Side-chain swaps in a nanobody against an RNA cyclic phosphodiesterase

One loop lysine stood out on the target, an RNA 2',3'-cyclic phosphodiesterase from Bacillaceae. Aspartates, asparagines and a serine from the binder, a 124-residue nanobody, all gathered around it. More lysines and arginines lay across the site, interspersed with aromatic rings.

Target sequence: MTKTHFFYALTLPDETKGFLKQTSERIKSEFAFKKWLHQDDYHITLAFLGDAPEEMRQKSLEFVNDALTEASRIDLQLDNIGIFGNVETPRILWAGMKPSEQLNNLRKKIYVACEEACFTLDKKPFKPHITLARKFTENAFQLHRMQELADISNRAHRFQGAAVTLYQTHLGQAPSYQPIATFSLKKRV

Starting binder sequence: QVQLVESGGGLVQPGGSLRLSCAASDFISDFYQMAWFRQAPGKEREGVSWLDSETDSATYVDSVKDRFTISRHNANNTVYLQMNMLKPEDTAIYYCAAGAGFGSFGRESAVAYWGQGTQVTVSS

A model of the two together, with the target as the first chain:
Amino acid sequence: MTKTHFFYALTLPDETKGFLKQTSERIKSEFAFKKWLHQDDYHITLAFLGDAPEEMRQKSLEFVNDALTEASRIDLQLDNIGIFGNVETPRILWAGMKPSEQLNNLRKKIYVACEEACFTLDKKPFKPHITLARKFTENAFQLHRMQELADISNRAHRFQGAAVTLYQTHLGQAPSYQPIATFSLKKRV
Amino acid sequence: QVQLVESGGGLVQPGGSLRLSCAASDFISDFYQMAWFRQAPGKEREGVSWLDSETDSATYVDSVKDRFTISRHNANNTVYLQMNMLKPEDTAIYYCAAGAGFGSFGRESAVAYWGQGTQVTVSS
Repeated sequence: MTKTHFFYALTLPDETKGFLKQTSERIKSEFAFKKWLHQDDYHITLAFLGDAPEEMRQKSLEFVNDALTEASRIDLQLDNIGIFGNVETPRILWAGMKPSEQLNNLRKKIYVACEEACFTLDKKPFKPHITLARKFTENAFQLHRMQELADISNRAHRFQGAAVTLYQTHLGQAPSYQPIATFSLKKRV
Repeated sequence: QVQLVESGGGLVQPGGSLRLSCAASDFISDFYQMAWFRQAPGKEREGVSWLDSETDSATYVDSVKDRFTISRHNANNTVYLQMNMLKPEDTAIYYCAAGAGFGSFGRESAVAYWGQGTQVTVSS
């Protein structure tokens, strides 16, 4: 396999990755998914680039660097667990967060920078989430029970988004996502 | 290695049915939206049906709405296109496709991977 893809993401602190790993282990005790993400692969995707030809990828790094010059760290709070896909057989299990205009603004900067580098990006509204697992393999998914096991909202886990990273995907590895470039966000004064 | 494999094409009479299958690798199935496209003789390739990345809700081009049904099966990474009430104008090469950002119109520019295509011929 020579195909790979690249994406920009908000990097998560190790404490948050550990919290999500523990949450995933609780869910895994009752729910079967085909693939569970390694804790070092947890992230919030900001822009998916696909196979990203080298020249366009290099331009995106320049434009993202410029766009993030004055970007500040973002305070976030985990708040829910949900799914994408069919409600009886979901394709994606994810952890969500409370709404954040700071995160929406950060995503917009990355999105615009990637379009300036000539990427054609997905036009759907930004729905920030952290993927935990893919492809439910049983027949009758029960979201309510999963939310009870995960117990994310009651734990009120807060964290700071402090870096944006360009990742490359390596199929068949765990962790699968290699950091290619990292852009630190500024501390608030 | 082969990423998308279509099957199920063939010759059928008007009013008949066919079911197309597209088996995808884990790489494609994990990271991309799945769609069906078709190319009729002498025409540009057009989107037929695709699944929404968040809900798996199906979109169909108007000419096939209520006759075609797209569906997905997680365990075997397979997407199906059930084609009922087939008409001569449905004659085309049907392609499985994987991509991102198909939008409301099934843009070909959103495709990252194409299958080889399977011929569907509707003729008396």

That lysine was the target's K135. Numbering runs sequentially along each chain, without an antibody scheme. Every structure and binding outcome here came from computational prediction, and none was measured. Each variant carried one swap in the best binder so far, called the reference.

The first swap was E to V at position 54, in CDR2, where the glutamate rested against the target's F84 and shared a backbone hydrogen bond with G85. The predicted grip was greatly loosened. Valine still met F84 but lost the hydrogen bond, and contacts shifted elsewhere: the binder's S53 released the target's R91, while its Q33 reached the target's D122. The glutamate may have helped to seat the loop.

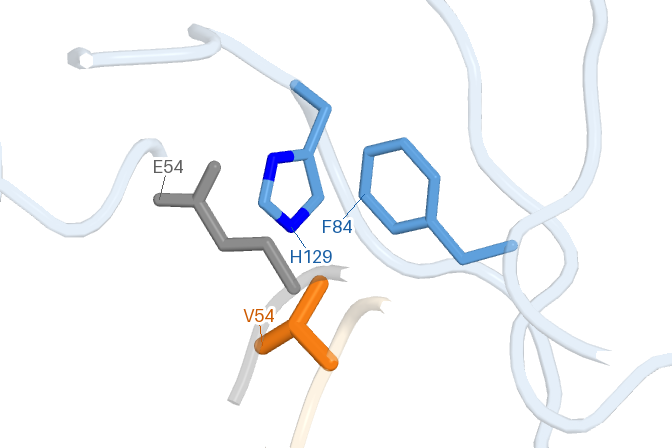
E to V at position 54, with the old binder laid onto the new pose, the old side chain gray, the new one orange and target F84 and H129 blue. Here and below, any dashes link polar atoms that lie close in one sampled model; the text goes by what most predictions agree on, which may be fewer bonds.

With E to I at position 54, a larger hydrophobic group took the place beside the target's F84 and G85. This variant was expected to bind far less avidly. Isoleucine preserved both the packing and the backbone bond, which suggested that glutamate's charge mattered on this basic surface.

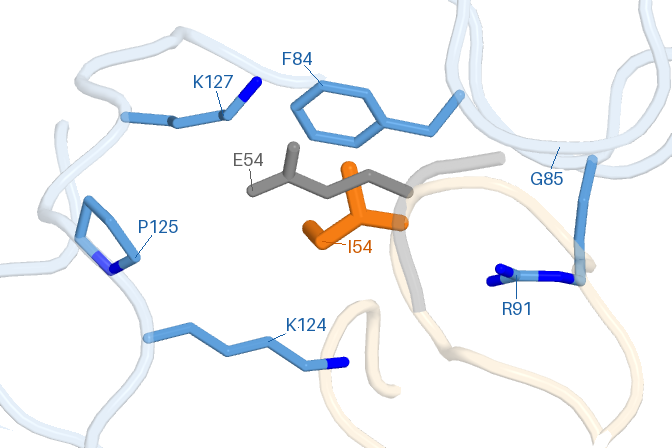
E to I at position 54, with target F84, G85, K124 and K127.

Swapping E to K at position 54 reversed the charge at the same spot. The target was predicted to find this a far looser partner. The binder could not be placed reliably, perhaps because the target's nearby R91, K124 and K127 repelled the lysine.

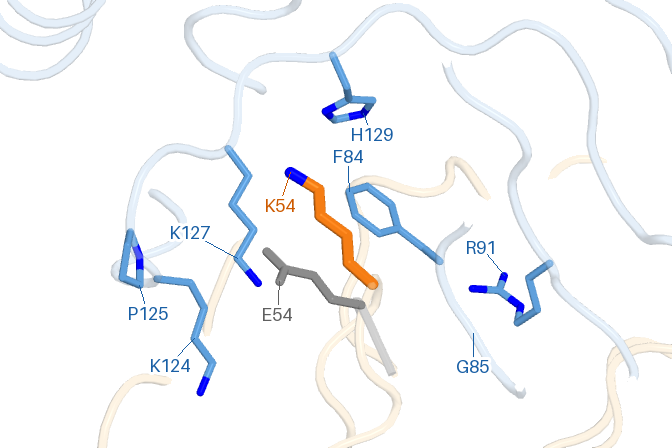
E to K at position 54, with target F84, G85, R91, K124 and K127.

In CDR1, F to L at position 31 replaced a ring lying against the target's H5, R134 and T169. It was a computed loss for binding. Leucine retained only H5, and the binder's N77 lost its hydrogen bond to the target's K34. A broad, flat ring probably spanned this patch better than a branched chain.

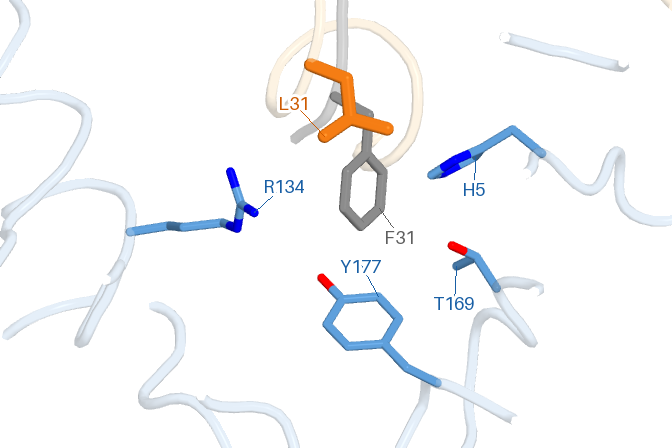
F to L at position 31, with target H5, R134, T169 and Y177.

The binder was next altered by D to S at position 30, where aspartate lay against the target's R134 and formed a salt bridge with K135. Its modelled grip weakened sharply. Serine kept a backbone hydrogen bond to R134 but gave up the packing and the salt bridge, a likely cost of being small and neutral.

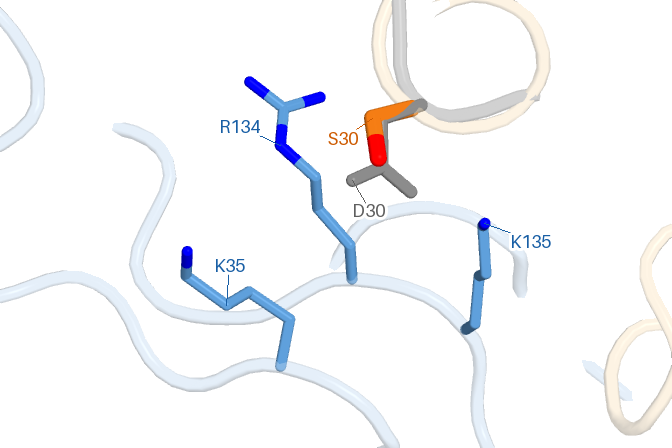
D to S at position 30, with target K35, R134 and K135.

R to E at position 107 reversed a CDR3 charge that had no lasting contact with the target. The variant was expected to bind about as before, and the swap was not kept. Glutamate found no steady partner either, although the binder's A100 now met the target's F48. Extra negative charge apparently offered little without a partner.

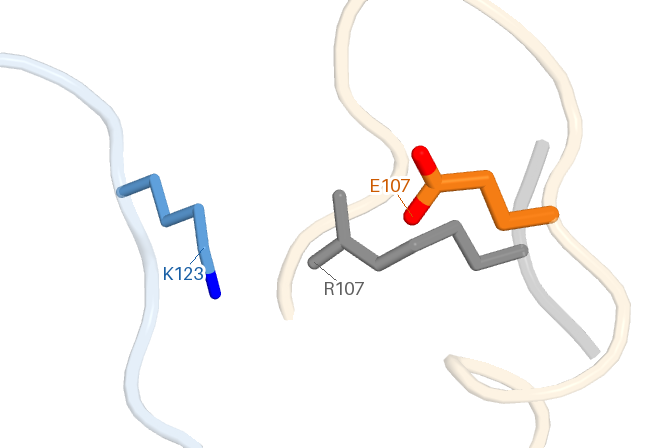
R to E at position 107, with target K123.

S to Y at position 29 replaced a CDR1 serine that was hydrogen-bonded to the target's K135. In the prediction, the target found this a tighter partner, and it became the reference. Tyrosine lay against K135, while the binder's D56 and R72 gained hydrogen bonds to the target's backbone at N86 and T89, respectively. Aromatic rings suit a lysine's long side chain, and these gains may have outweighed lost contacts with the target's K34 and T169.

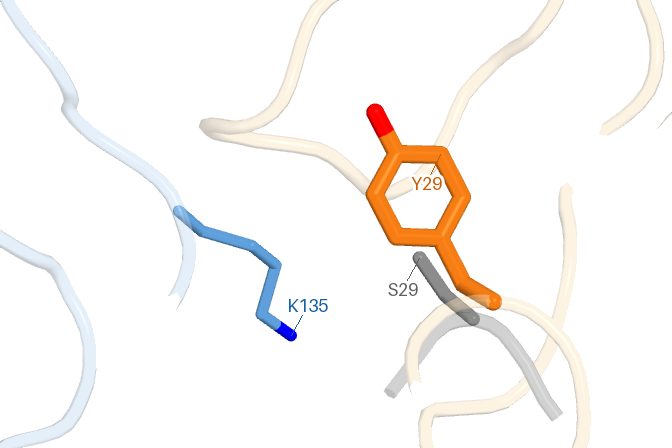
S to Y at position 29, with target K135.

With the binder's Y29 carried forward, D to N at position 56 neutralized a CDR2 residue that touched the target's G85 and N86, bonded to the N86 backbone and formed a salt bridge with R91. This was a large predicted loss for binding. No dependable bound arrangement emerged. Asparagine nearly matches aspartate in shape, so the missing charge was the likeliest cause.

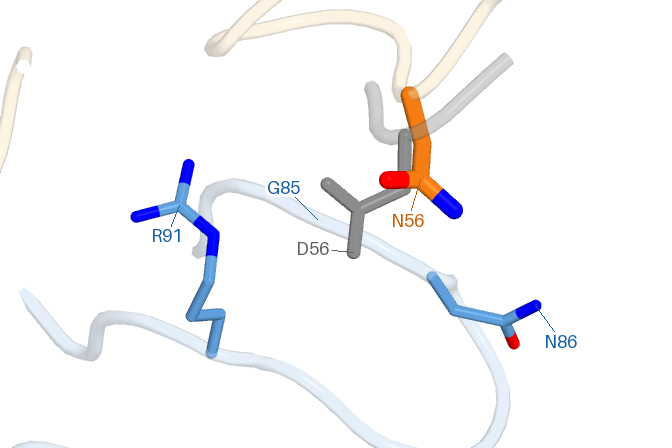
D to N at position 56, with target G85, N86 and R91.

D to G at position 56 removed that side chain from beside the target's N86 and R91 altogether. The computed grip became much looser. Glycine only grazed the target's G85, and new contacts elsewhere did not compensate. Loss of the salt bridge again seemed responsible, possibly along with greater loop flexibility.

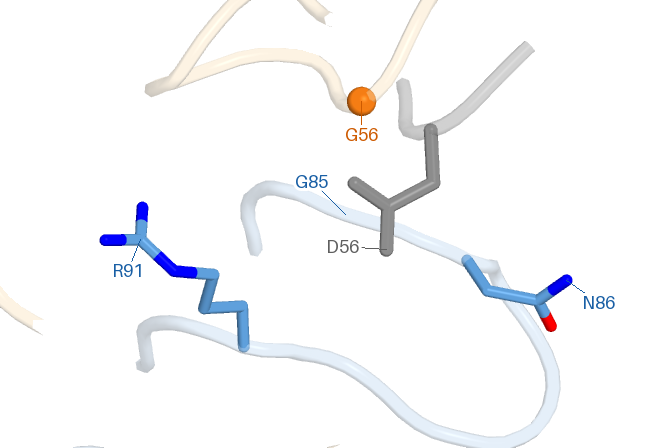
D to G at position 56, with target G85, N86 and R91.

With D to H at position 26, a ring replaced a CDR1 aspartate salt-bridged to the target's K135. The binder was expected to hold on far less avidly. Its placement was too uncertain to assign contacts, but a mostly neutral histidine would presumably pair poorly with the lysine's charge.

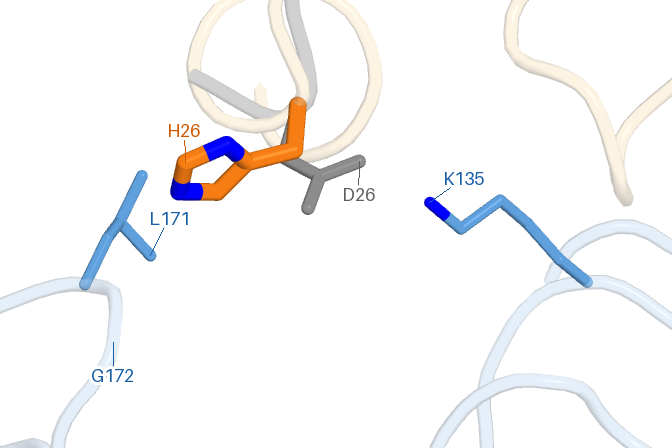
D to H at position 26, laid onto the earlier design's pose, with target K135, L171 and G172.

T to I at position 55 changed a CDR2 residue that only brushed the target's G85 and N86. The target was predicted to find this a much looser partner. Isoleucine made the same faint contacts, so they did not explain the result. Farther away, the binder's D30 and Y32 lost hydrogen bonds to the target's R134 and H5, respectively, hinting at a shift in seating.

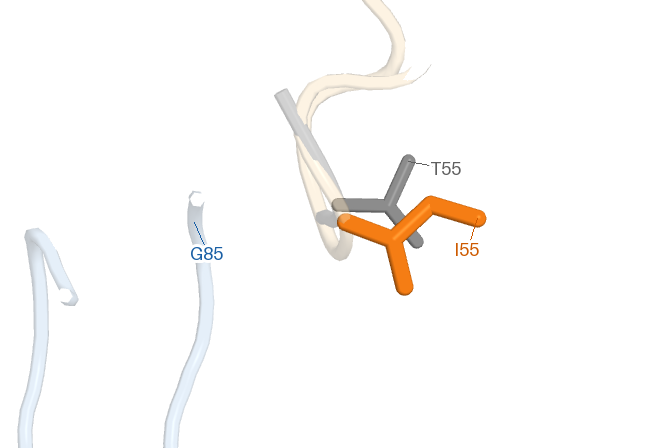
T to I at position 55, with target G85.

E to K at position 54 was then tried in the Y29 reference, where glutamate still met the target's F84 and G85. It was a heavy computed loss for binding. Once more the binder had no reliable placement, consistent with charge repulsion.

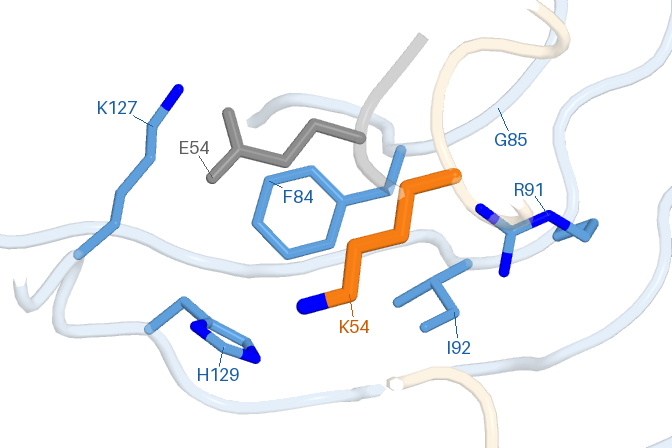
E to K at position 54, laid onto the earlier design's pose, with target F84, G85, R91 and K127.

The binder was altered by D to Y at position 26, exchanging the acid paired with the target's K135 for a large aromatic group. Its predicted grip slackened greatly. Tyrosine merely skimmed the target's K35, K135 and L171, and the binder's D56 lost hold of the target's N86. Both swaps at position 26 pointed to a need for the salt bridge.

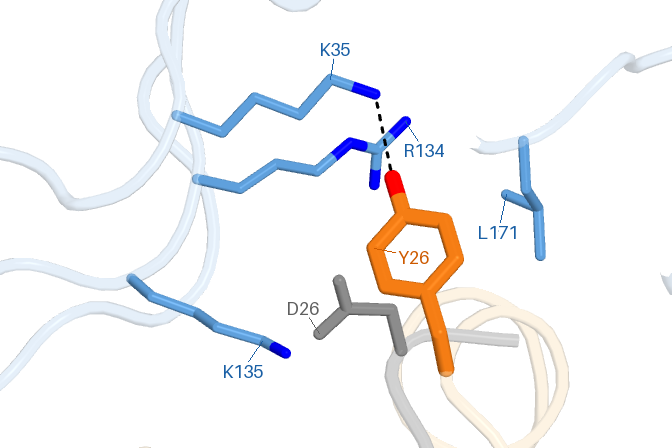
D to Y at position 26, with target K35, R134, K135 and L171.

With E to R at position 54, arginine replaced the glutamate lying against the target's F84 and bonded to G85. Binding was modelled as far less avid. As with lysine, no trustworthy arrangement was found, and positive charge was the probable reason.

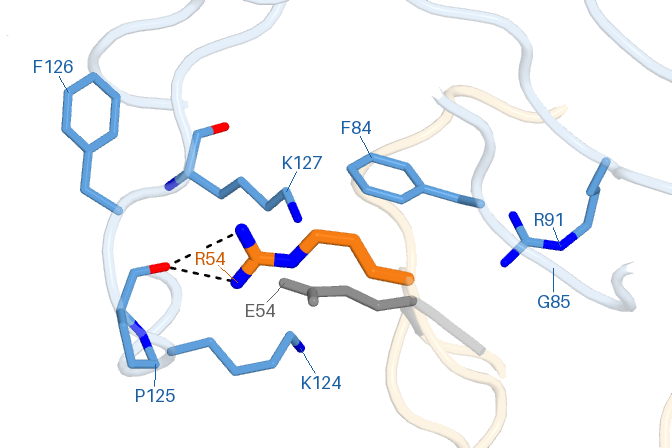
E to R at position 54, with target F84, G85, R91, K124 and K127.

E to T at position 54 put a small polar residue at those same contacts. The target was expected to find this a looser partner, though the drop was smaller than for the other swaps there. Threonine kept the target's F84 and G85 engaged, but the binder's D56 lost its bond to the target's N86 backbone. A hydroxyl perhaps suited these polar surroundings better than hydrocarbon, without replacing the charge.

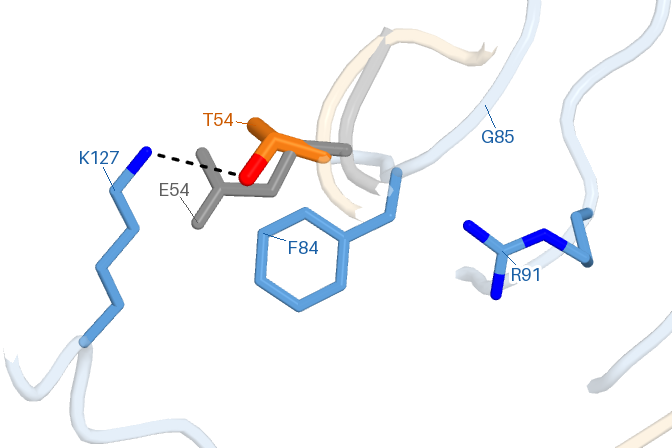
E to T at position 54, with target F84, G85, R91 and K127.

In CDR3, A to R at position 100 lengthened a residue that scarcely reached the target's D122. It was a predicted gain for binding, and this variant became the reference. Arginine settled against the target's F48, although hydrogen bonds from the binder's Y32 and R72 to the target's H5 and T89 disappeared. Its reach and flat, charged tip probably suited the aromatic ring.

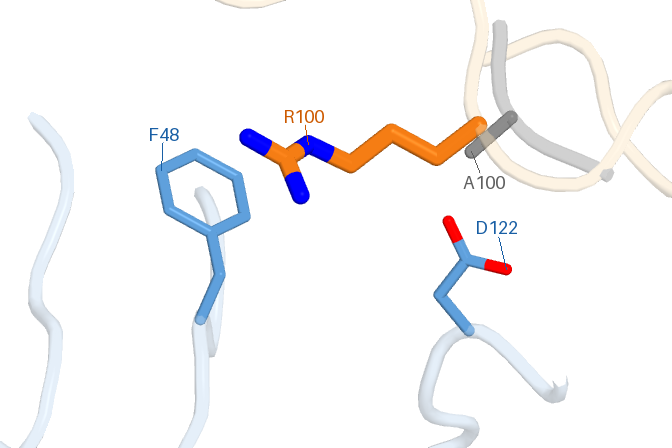
A to R at position 100, with target F48 and D122.

The binder, now carrying Y29 and R100, was altered by Y to V at position 32, where a CDR1 ring also leaned on the target's F48. Its modelled grip was greatly loosened. Valine made no lasting contact, the binder's F27 left the target's K3 and T4, and its D30 lost the backbone bond to the target's R134. Valine was probably too short to reach F48 and brace the loop.

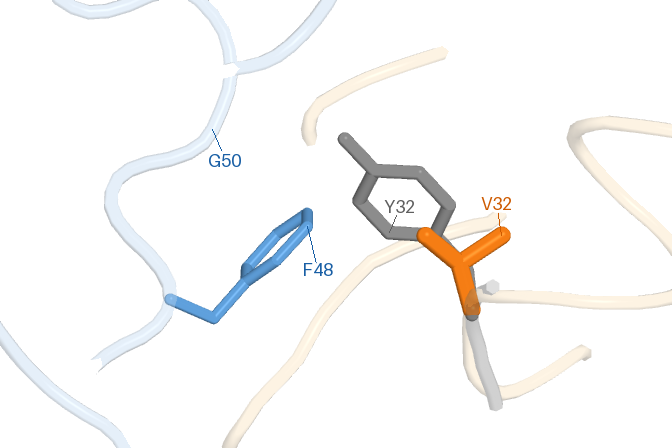
Y to V at position 32, with target F48 and G50.

The best design overall combined S to Y at position 29 with A to R at position 100. It was predicted to bind far better than the start, and its interface was modelled with confidence.

Final binder sequence: QVQLVESGGGLVQPGGSLRLSCAASDFIYDFYQMAWFRQAPGKEREGVSWLDSETDSATYVDSVKDRFTISRHNANNTVYLQMNMLKPEDTAIYYCAAGRGFGSFGRESAVAYWGQGTQVTVSS

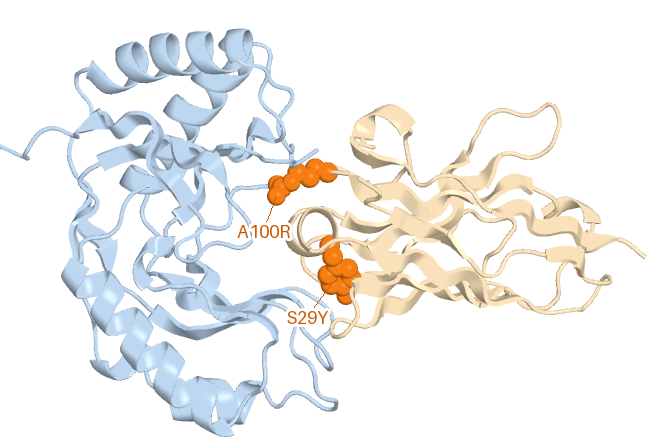
The whole final complex, with the target pale blue, the binder pale orange and the changed side chains, Y29 and R100, as orange spheres.

The predictions favored a binder that met this target's positive charges with well-placed acids. In the final design, the binder's D26 and D30 paired with the target's K135, and likewise D52 with K124, E54 with K127 and D56 with R91. They also favored large, flat side chains for packing: the binder's Y29 on the target's K135, its F31 on H5 and R134, and its Y32 and R100 on F48. The binder's F27, D52, S53 and framework residues such as N74 made contacts too, but were never varied.

The predictions argued against removing the acids at binder positions 26, 30, 54 and 56, replacing the rings at 31 and 32 with smaller aliphatic groups, or putting isoleucine at 55. Added positive charge was disfavored at position 54, among the target's basic residues, and favored at position 100, against an aromatic ring.